Student: The target is an IS200/IS605 family transposase from Bacteroidota: MIHSFVRNYLHITWSSKERIKVFNSFRVRISVKNFILEKTKEIQIPVLSVNVQSEHIHLLVDLPSDICLADFVQKVKGSSSYWINQERLVDGRFSWQRGYGAFSVSASQLEIVKSYIINQDSHHKIKSFEEEYNEWKNNYGFFDD

The starting design is a 63-residue minibinder: MKELVIYETKDGNLVIAIKDGDKILQAKEFPPSDDPDAEEVVRILREKGLHRLADMVEEYINQ

Structure prediction before any mutation:
């Protein structure tokens, strides 16, 4: 029985180790996207948007209140890196960069963030992932000294 | 009731199609030797005049 009403929208992003561009192939991006979607479905995390770029992932979720963010991200990153290596989807040994960014999204900003994630290819013609990531960190109060 | 369908055949061909029920409206197939980058797939579809398919693919990969 539901007696709490929770929406916890999170924009989550992480990259390949050293931001090496490994997901250029359409087949690889679709395979990785599908794996992530299936994994999040398996652990019952509603996904609103996912974008696989050449060196990073954007994920927008509605995080259930009984699931730890860190555990969820670890499960997705861990299982996907294992699977990518098992299937030899990329050249050499693959690993994700340690860490991730996670940024809360209000209901009023949800469509703007979805559109942002959808338009990642156009966005990165002008701005690198590192620039984008730093902007998100700064907007959420994570300042480098 | 139009759906984007993406799958690989047993021979390794990549099939990208729009289905309306049982009917194929637009489709493009890439053989195993042809492994285009994500940006190239959308461009190729538009060059071939498959504009609806290109729009749906672009939306899906960025979803």
């Amino acid at each position: 029985m539901i007696h709490s009403f929770v929406r916890n929208y999170l924009h989550i992003t992480w990259s390949s180790k050293e931001r090496i561009k490994v997901f250029n192939s359409f087949r690889v991006r679709i395979s990785v996207k599908n794996f992530i979607l299936e994994k999040t479905k398996e652990i019952q995390i509603p996904v609103l948007s996912v974008n696989v770029q050449s060196e990073h992932i954007h994920l927008l979720v509605d995080l259930p209140s009984d699931i730890c963010l860190a555990d969820f991200v670890q499960k997705v990153k861990g299982s996907s890196s294992y699977w990518i290596n098992q299937e030899r989807l990329v050249d050499g040994r693959f690993s994700w960069q340690r860490g991730y960014g996670a940024f809360s999204v209000s209901a009023s900003q949800l469509e703007i963030v979805k559109s942002y994630i959808i338009n990642q290819d156009s966005h990165h013609k002008i701005k690198s992932f590192e620039e984008e990531y730093n902007e998100w960190k700064n907007n959420y109060g994570f300042f480098d000294d | 009731m139009k759906e984007l369908v993406i799958y690989e055949t047993k021979d390794g061909n990549l099939v990208i199609a729009i289905k309306d029920g049982d009917k194929i409206l637009q489709a493009k197939e890439f053989p195993p030797s042809d492994d285009p980058d994500a940006e190239e797939v959308v461009r190729i579809l538009r060059e071939k005049g498959l504009h609806r398919l290109a729009d749906m693919v672009e939306e899906y990969i960025n979803q």

What is the site like?

Tutor: It centers on a target helix carrying F26, R27, R29, I30, K33 and N34, with loop residues N24 and S25, a strand from L48 to N51, and helical I118, D121 and K125 nearby. Nothing here is measured: structures and outcomes alike are computed predictions.

Student: What comes of P to W at position 36 with I to E at position 61?

Tutor: These sit in a binder loop and its second helix, with unknown contacts because the starting design has no reliable placement. The mutant is inferior by the score. It cannot be placed either, so contacts offer no explanation.

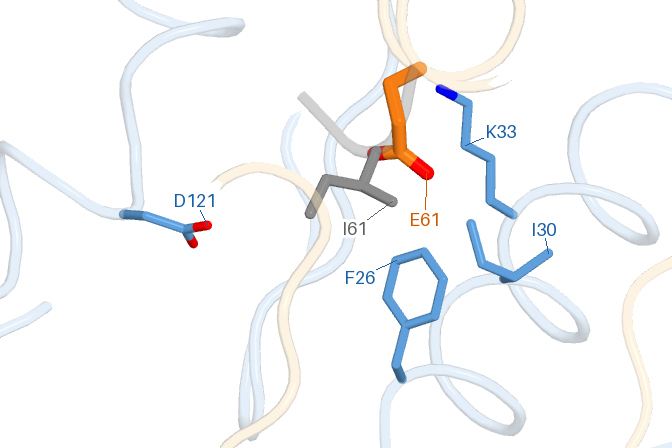
I to E at position 61 near target F26, I30, K33 and D121, with the old side chain gray, the new orange and target residues blue. Only one of the repeated predictions is pictured each time, with dashes for its possible hydrogen bonds; only those that persist from model to model count as bonds in the text.

Student: And E to I at position 58?

Tutor: This second-helix glutamate also has no known partner. By the score, the mutant is superior and becomes the best design so far. The binder now has a defined placement, though its I58 makes no lasting target contact, so the benefit may come through the fold.

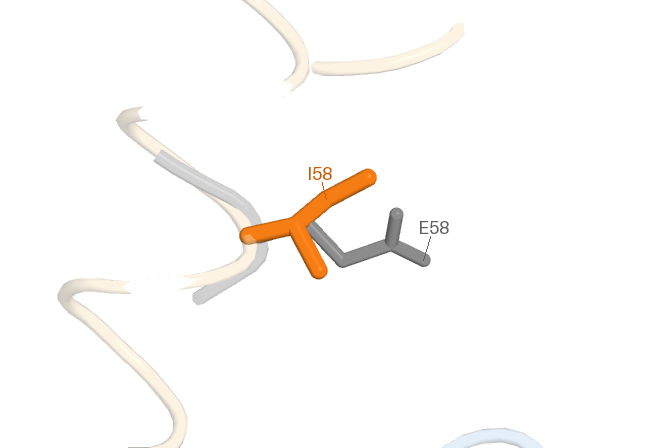
E to I at position 58, with no target residue close enough to draw.

Student: What about P to V at position 31?

Tutor: This loop proline has a backbone hydrogen bond with target R27. Valine is far inferior by the score, and the placement becomes uncertain. Proline's rigid ring probably shapes the loop for that bond.

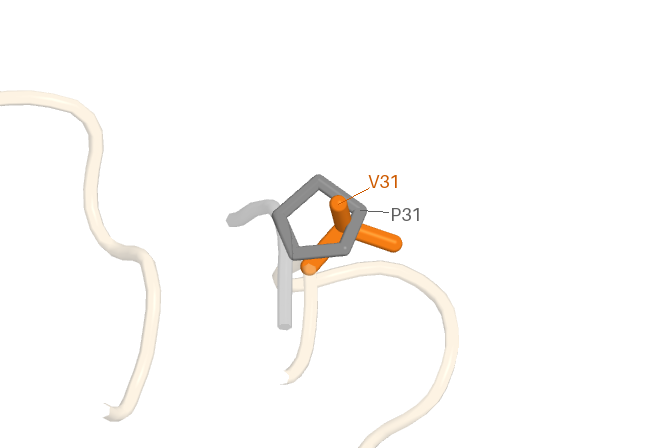
P to V at position 31, with no target residue in range.

Student: Suppose A to D at position 38 comes with V to L at position 57?

Tutor: The first-helix alanine grazes target F26 and R29, and the second-helix valine rests against that F26. The pair is inferior by the score, with no dependable placement. Charge or bulk beside the aromatic ring could be responsible.

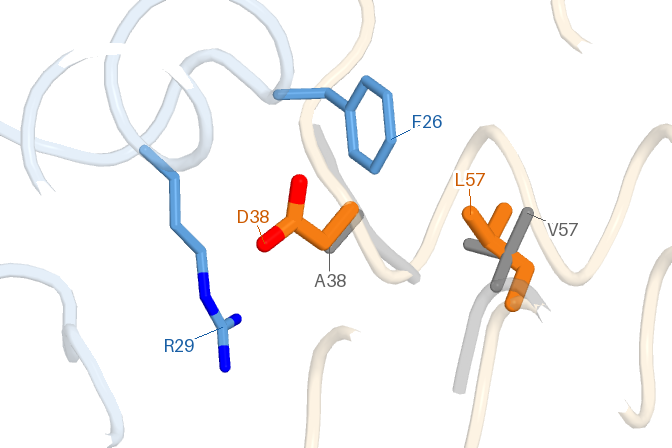
A to D at position 38 and V to L at position 57, laid onto the earlier pose by target F26 and R29.

Student: How about D to T at position 37 with I to T at position 44?

Tutor: The loop aspartate brushes target N24, S25 and F26; the first-helix isoleucine has no stable target partner. This mutant is superior by the score, so both changes stay. Binder T37 packs against target N24, position 44 still lacks a partner, and binder E39 loses its salt bridge to target K125. The new packing may help, but neither change can be credited alone.

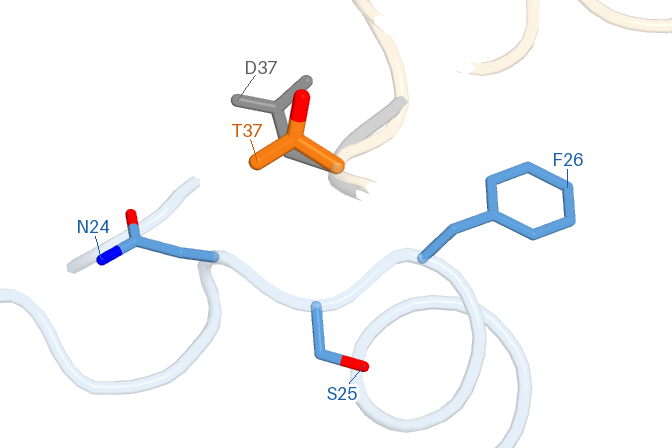
D to T at position 37, beside target N24, S25 and F26.

Student: What does A to S at position 38 do?

Tutor: The alanine now lightly contacts target N24, F26 and R29. Serine is superior by the score and is carried forward. It hydrogen-bonds to target R29, suggesting that a small hydroxyl satisfies the arginine without crowding it.

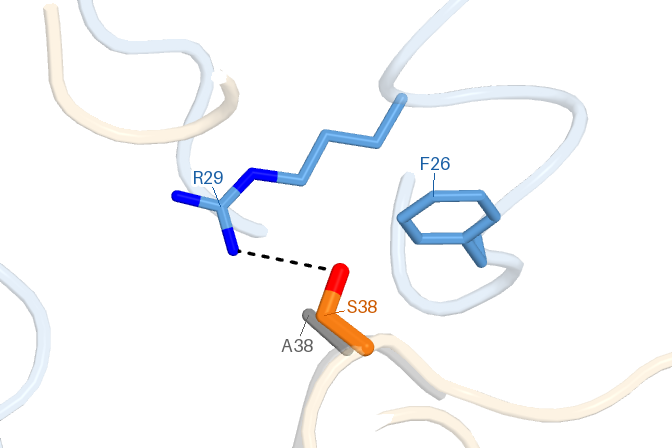
A to S at position 38, beside target F26 and R29.

Student: And L to N at position 14 with S to M at position 38?

Tutor: The leucine, on the binder's second strand, lies against target F26 and R27, while the serine bonds to target R29. Together the changes are far inferior by the score. No clear placement remains, perhaps because both a hydrophobic contact and the hydroxyl are gone.

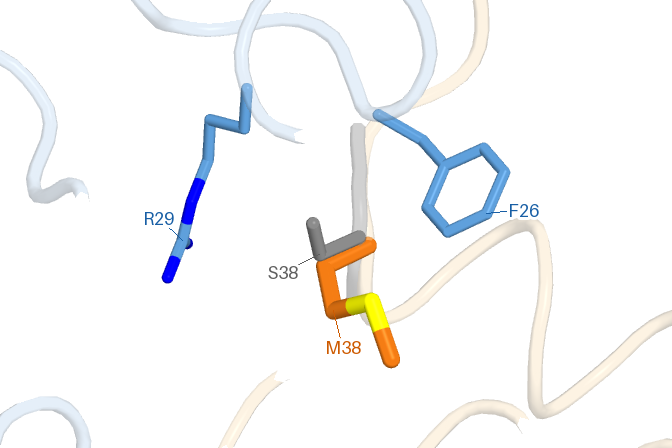
S to M at position 38, beside target F26 and R29.

Student: What of V to Y at position 41 with Y to T at position 60?

Tutor: The first-helix valine touches target F26. The second-helix tyrosine packs against target I30 and K33, with a backbone hydrogen bond to that lysine and another bond to target N34. By the score this mutant is far inferior, and its placement is unresolved. Crowding at 41, losing the ring at 60, or both could explain it.

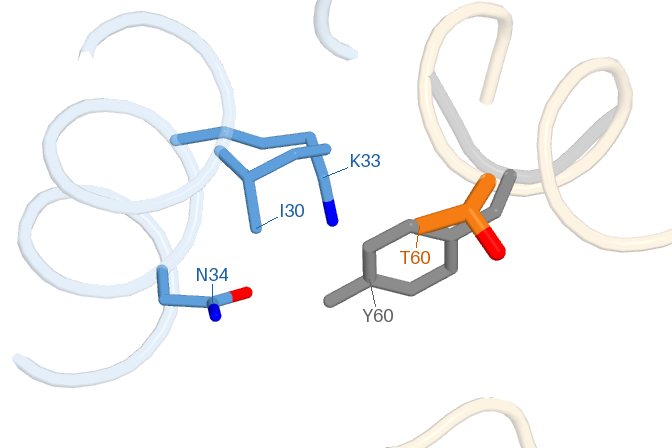
Y to T at position 60, beside target I30, K33 and N34.

Student: How does E to S at position 8 fare?

Tutor: This first-strand glutamate forms a salt bridge with target R27. The mutant is about level by the score, so glutamate stays. Serine only grazes the arginine, suggesting that this bridge is dispensable.

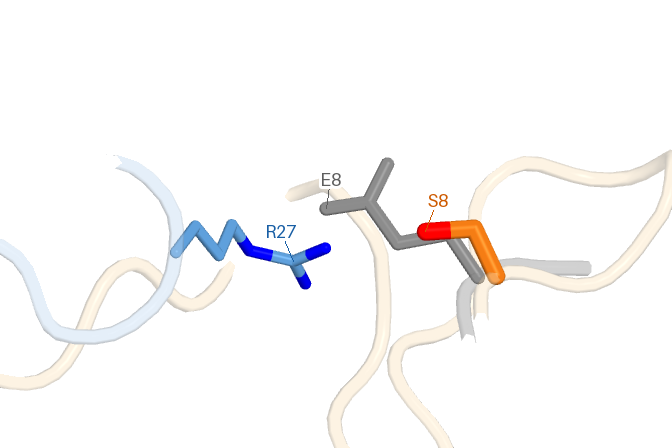
E to S at position 8, beside target R27.

Student: And T to E at position 37?

Tutor: The threonine leans on target N24. Glutamate is far inferior by the score. It packs against the same residue, so the contacts do not explain the drop.

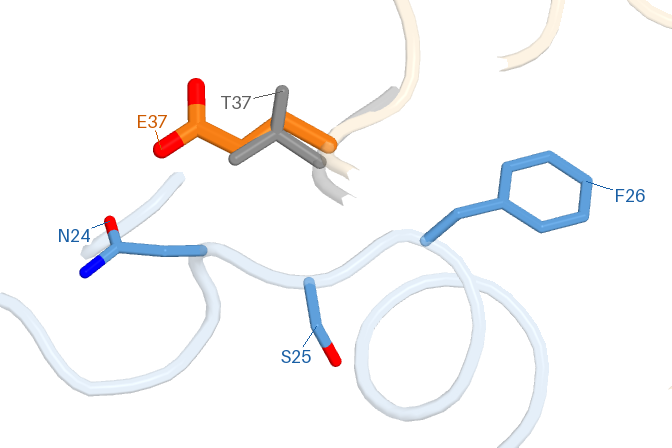
T to E at position 37, beside target N24, S25 and F26.

Student: What about P to F at position 36 with Y to W at position 60?

Tutor: The proline bonds backbone to backbone with target F26, and the tyrosine engages target I30, K33 and N34. The result is far inferior by the score, without a trustworthy placement. A looser loop or an oversized ring might be the cause.

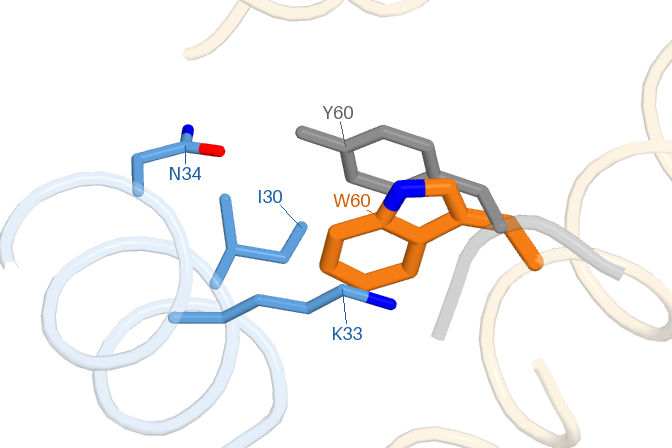
Y to W at position 60, beside target I30, K33 and N34.

Student: What follows from F to P at position 30?

Tutor: This third-strand phenylalanine has a backbone hydrogen bond with target R27. By the score, proline is far inferior. That bond disappears, and binder G12, L14 and P31 also lose the arginine, although binder I61 gains packing against target I30. Proline probably distorts the strand and the arginine's surroundings.

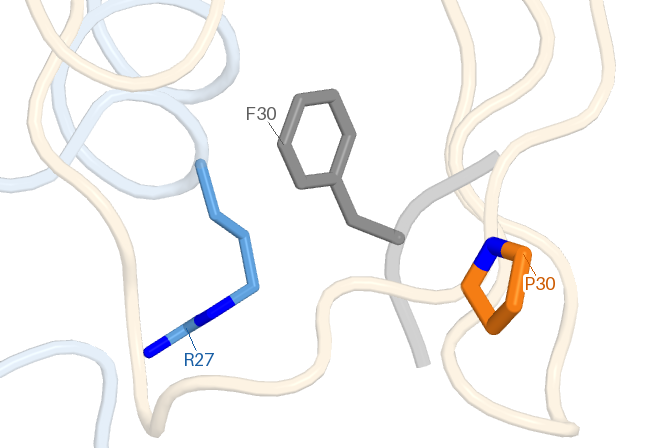
F to P at position 30, beside target R27.

Student: And P to W at position 31?

Tutor: The proline has its backbone bond to target R27. Tryptophan is inferior by the score. It finds no steady partner, and binder L14 and D34 lose their contacts with that arginine. As with valine, the loop seems to miss proline's constraint.

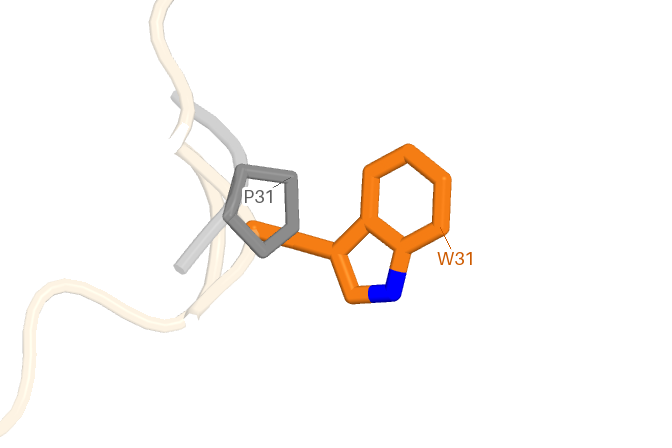
P to W at position 31, with no target residue near enough to show.

Student: How about S to W at position 38?

Tutor: The serine hydrogen-bonds to target R29. This mutant is far inferior by the score. Tryptophan packs against target F26 and D121 and hydrogen-bonds to the latter, but these contacts apparently cannot make up for its bulk or the lost arginine bond.

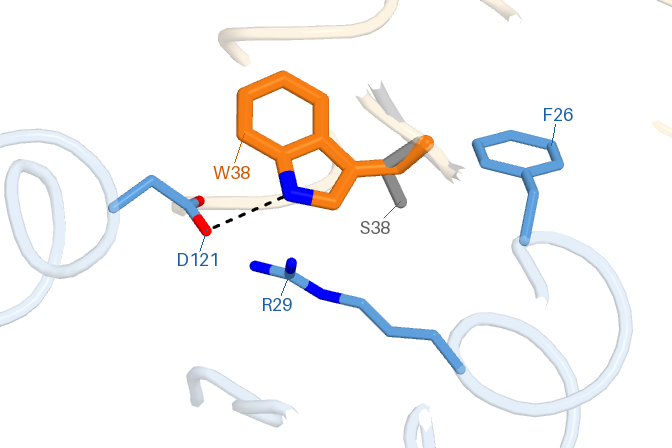
S to W at position 38, beside target F26, R29 and D121.

Student: What does L to K at position 14 do?

Tutor: The leucine sits against target F26 and R27. Lysine is far inferior by the score and leaves the placement uncertain. It likely spoils hydrophobic packing while bringing positive charge near the arginine.

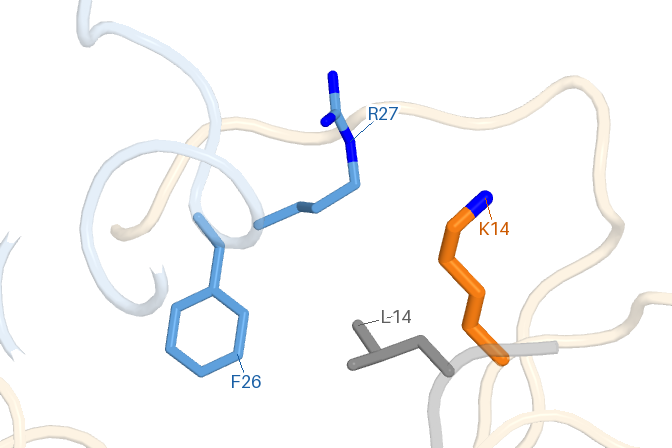
L to K at position 14, beside target F26 and R27.

Student: And D to E at position 34?

Tutor: This loop aspartate has a backbone hydrogen bond with target R27. The two designs are roughly tied by the score, and aspartate stays. Glutamate keeps the bond, which presumably depends little on side-chain length.

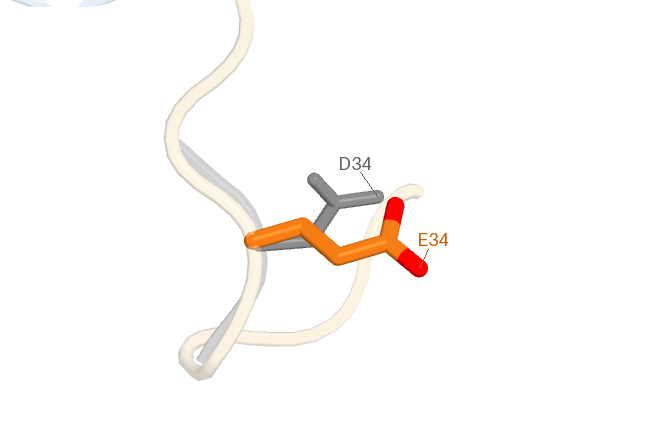
D to E at position 34, with no target residue drawn.

Student: What about S to D at position 38?

Tutor: The serine's partner is still target R29. By the score, aspartate is far inferior. It forms a salt bridge with that arginine, but the binder sits differently, suggesting that the earlier arrangement accommodates a small neutral group better than a charge.

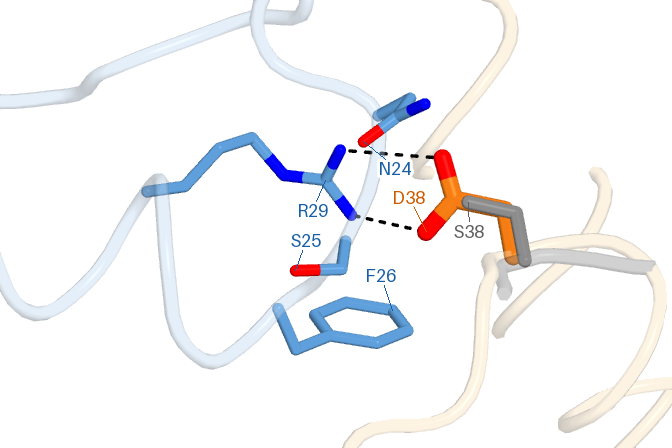
S to D at position 38, with the old binder laid onto the new pose by target N24, S25, F26 and R29.

Student: How does I to V at position 61 fare?

Tutor: The second-helix isoleucine packs against target F26 and R29. Valine is superior by the score and joins the best design so far. It keeps both contacts and adds a backbone hydrogen bond with target R29, which also gains a bond from binder N62. The smaller side chain may let the helix end settle closer.

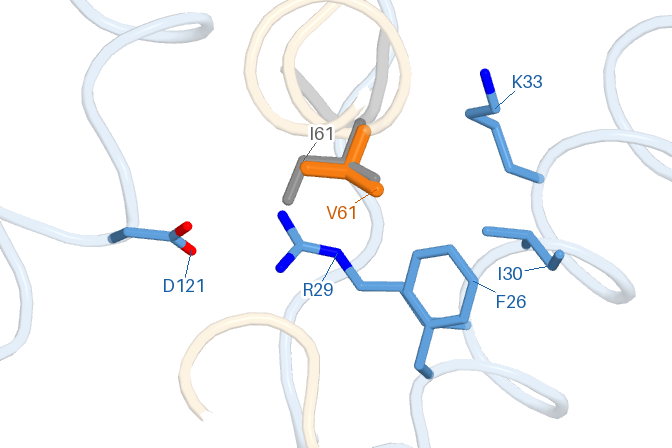
I to V at position 61, beside target F26, R29, I30, K33 and D121.

Student: And E to M at position 59?

Tutor: This second-helix glutamate has no persistent target contact. The mutant is essentially unchanged by the score, so glutamate remains. Methionine finds no partner either, probably because the position lies outside the interface.

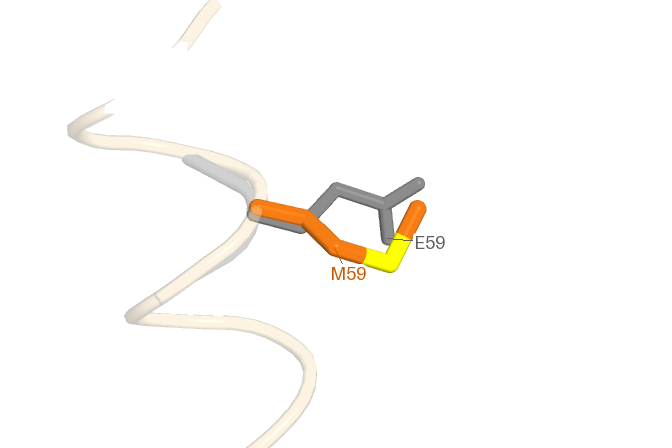
E to M at position 59, with no target residue in range.

Student: Which design is best overall?

Tutor: It carries T37, S38, T44, I58 and V61, is far superior to the start by the score, and has a confidently predicted interface: MKELVIYETKDGNLVIAIKDGDKILQAKEFPPSDDPTSEEVVRTLREKGLHRLADMVIEYVNQ

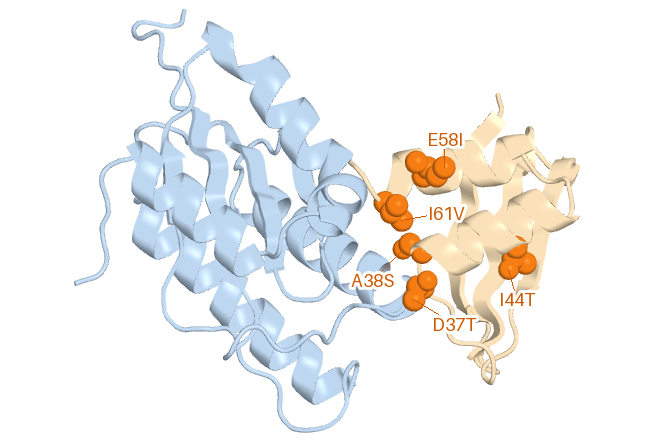
The final complex, with the target pale blue, the binder pale orange and side chains that differ from the start as orange spheres.

Student: What does this target want from a binder?

Tutor: The predictions favor a hydrophobic pocket for target F26, built from binder I6, L14, I16, V41, V57 and V61. They favor surrounding target R27 with backbone hydrogen bonds from binder G12, P31 and D34, alongside salt bridges from binder D35 and the more replaceable E8. Binder P36 bonds to the backbone of target F26, and binder T37 packs against target N24.

For target R29, they favor a small hydroxyl at binder position 38 and a compact valine at 61. The aromatic binder Y60 covers target I30, K33 and N34, while the polar binder N62 and Q63 reach the target strand at S49 to N51.

They disfavor lysine at binder position 14, proline at 30, replacing proline at 31, glutamate at 37, and bulk or negative charge at 38, even when that creates new contacts.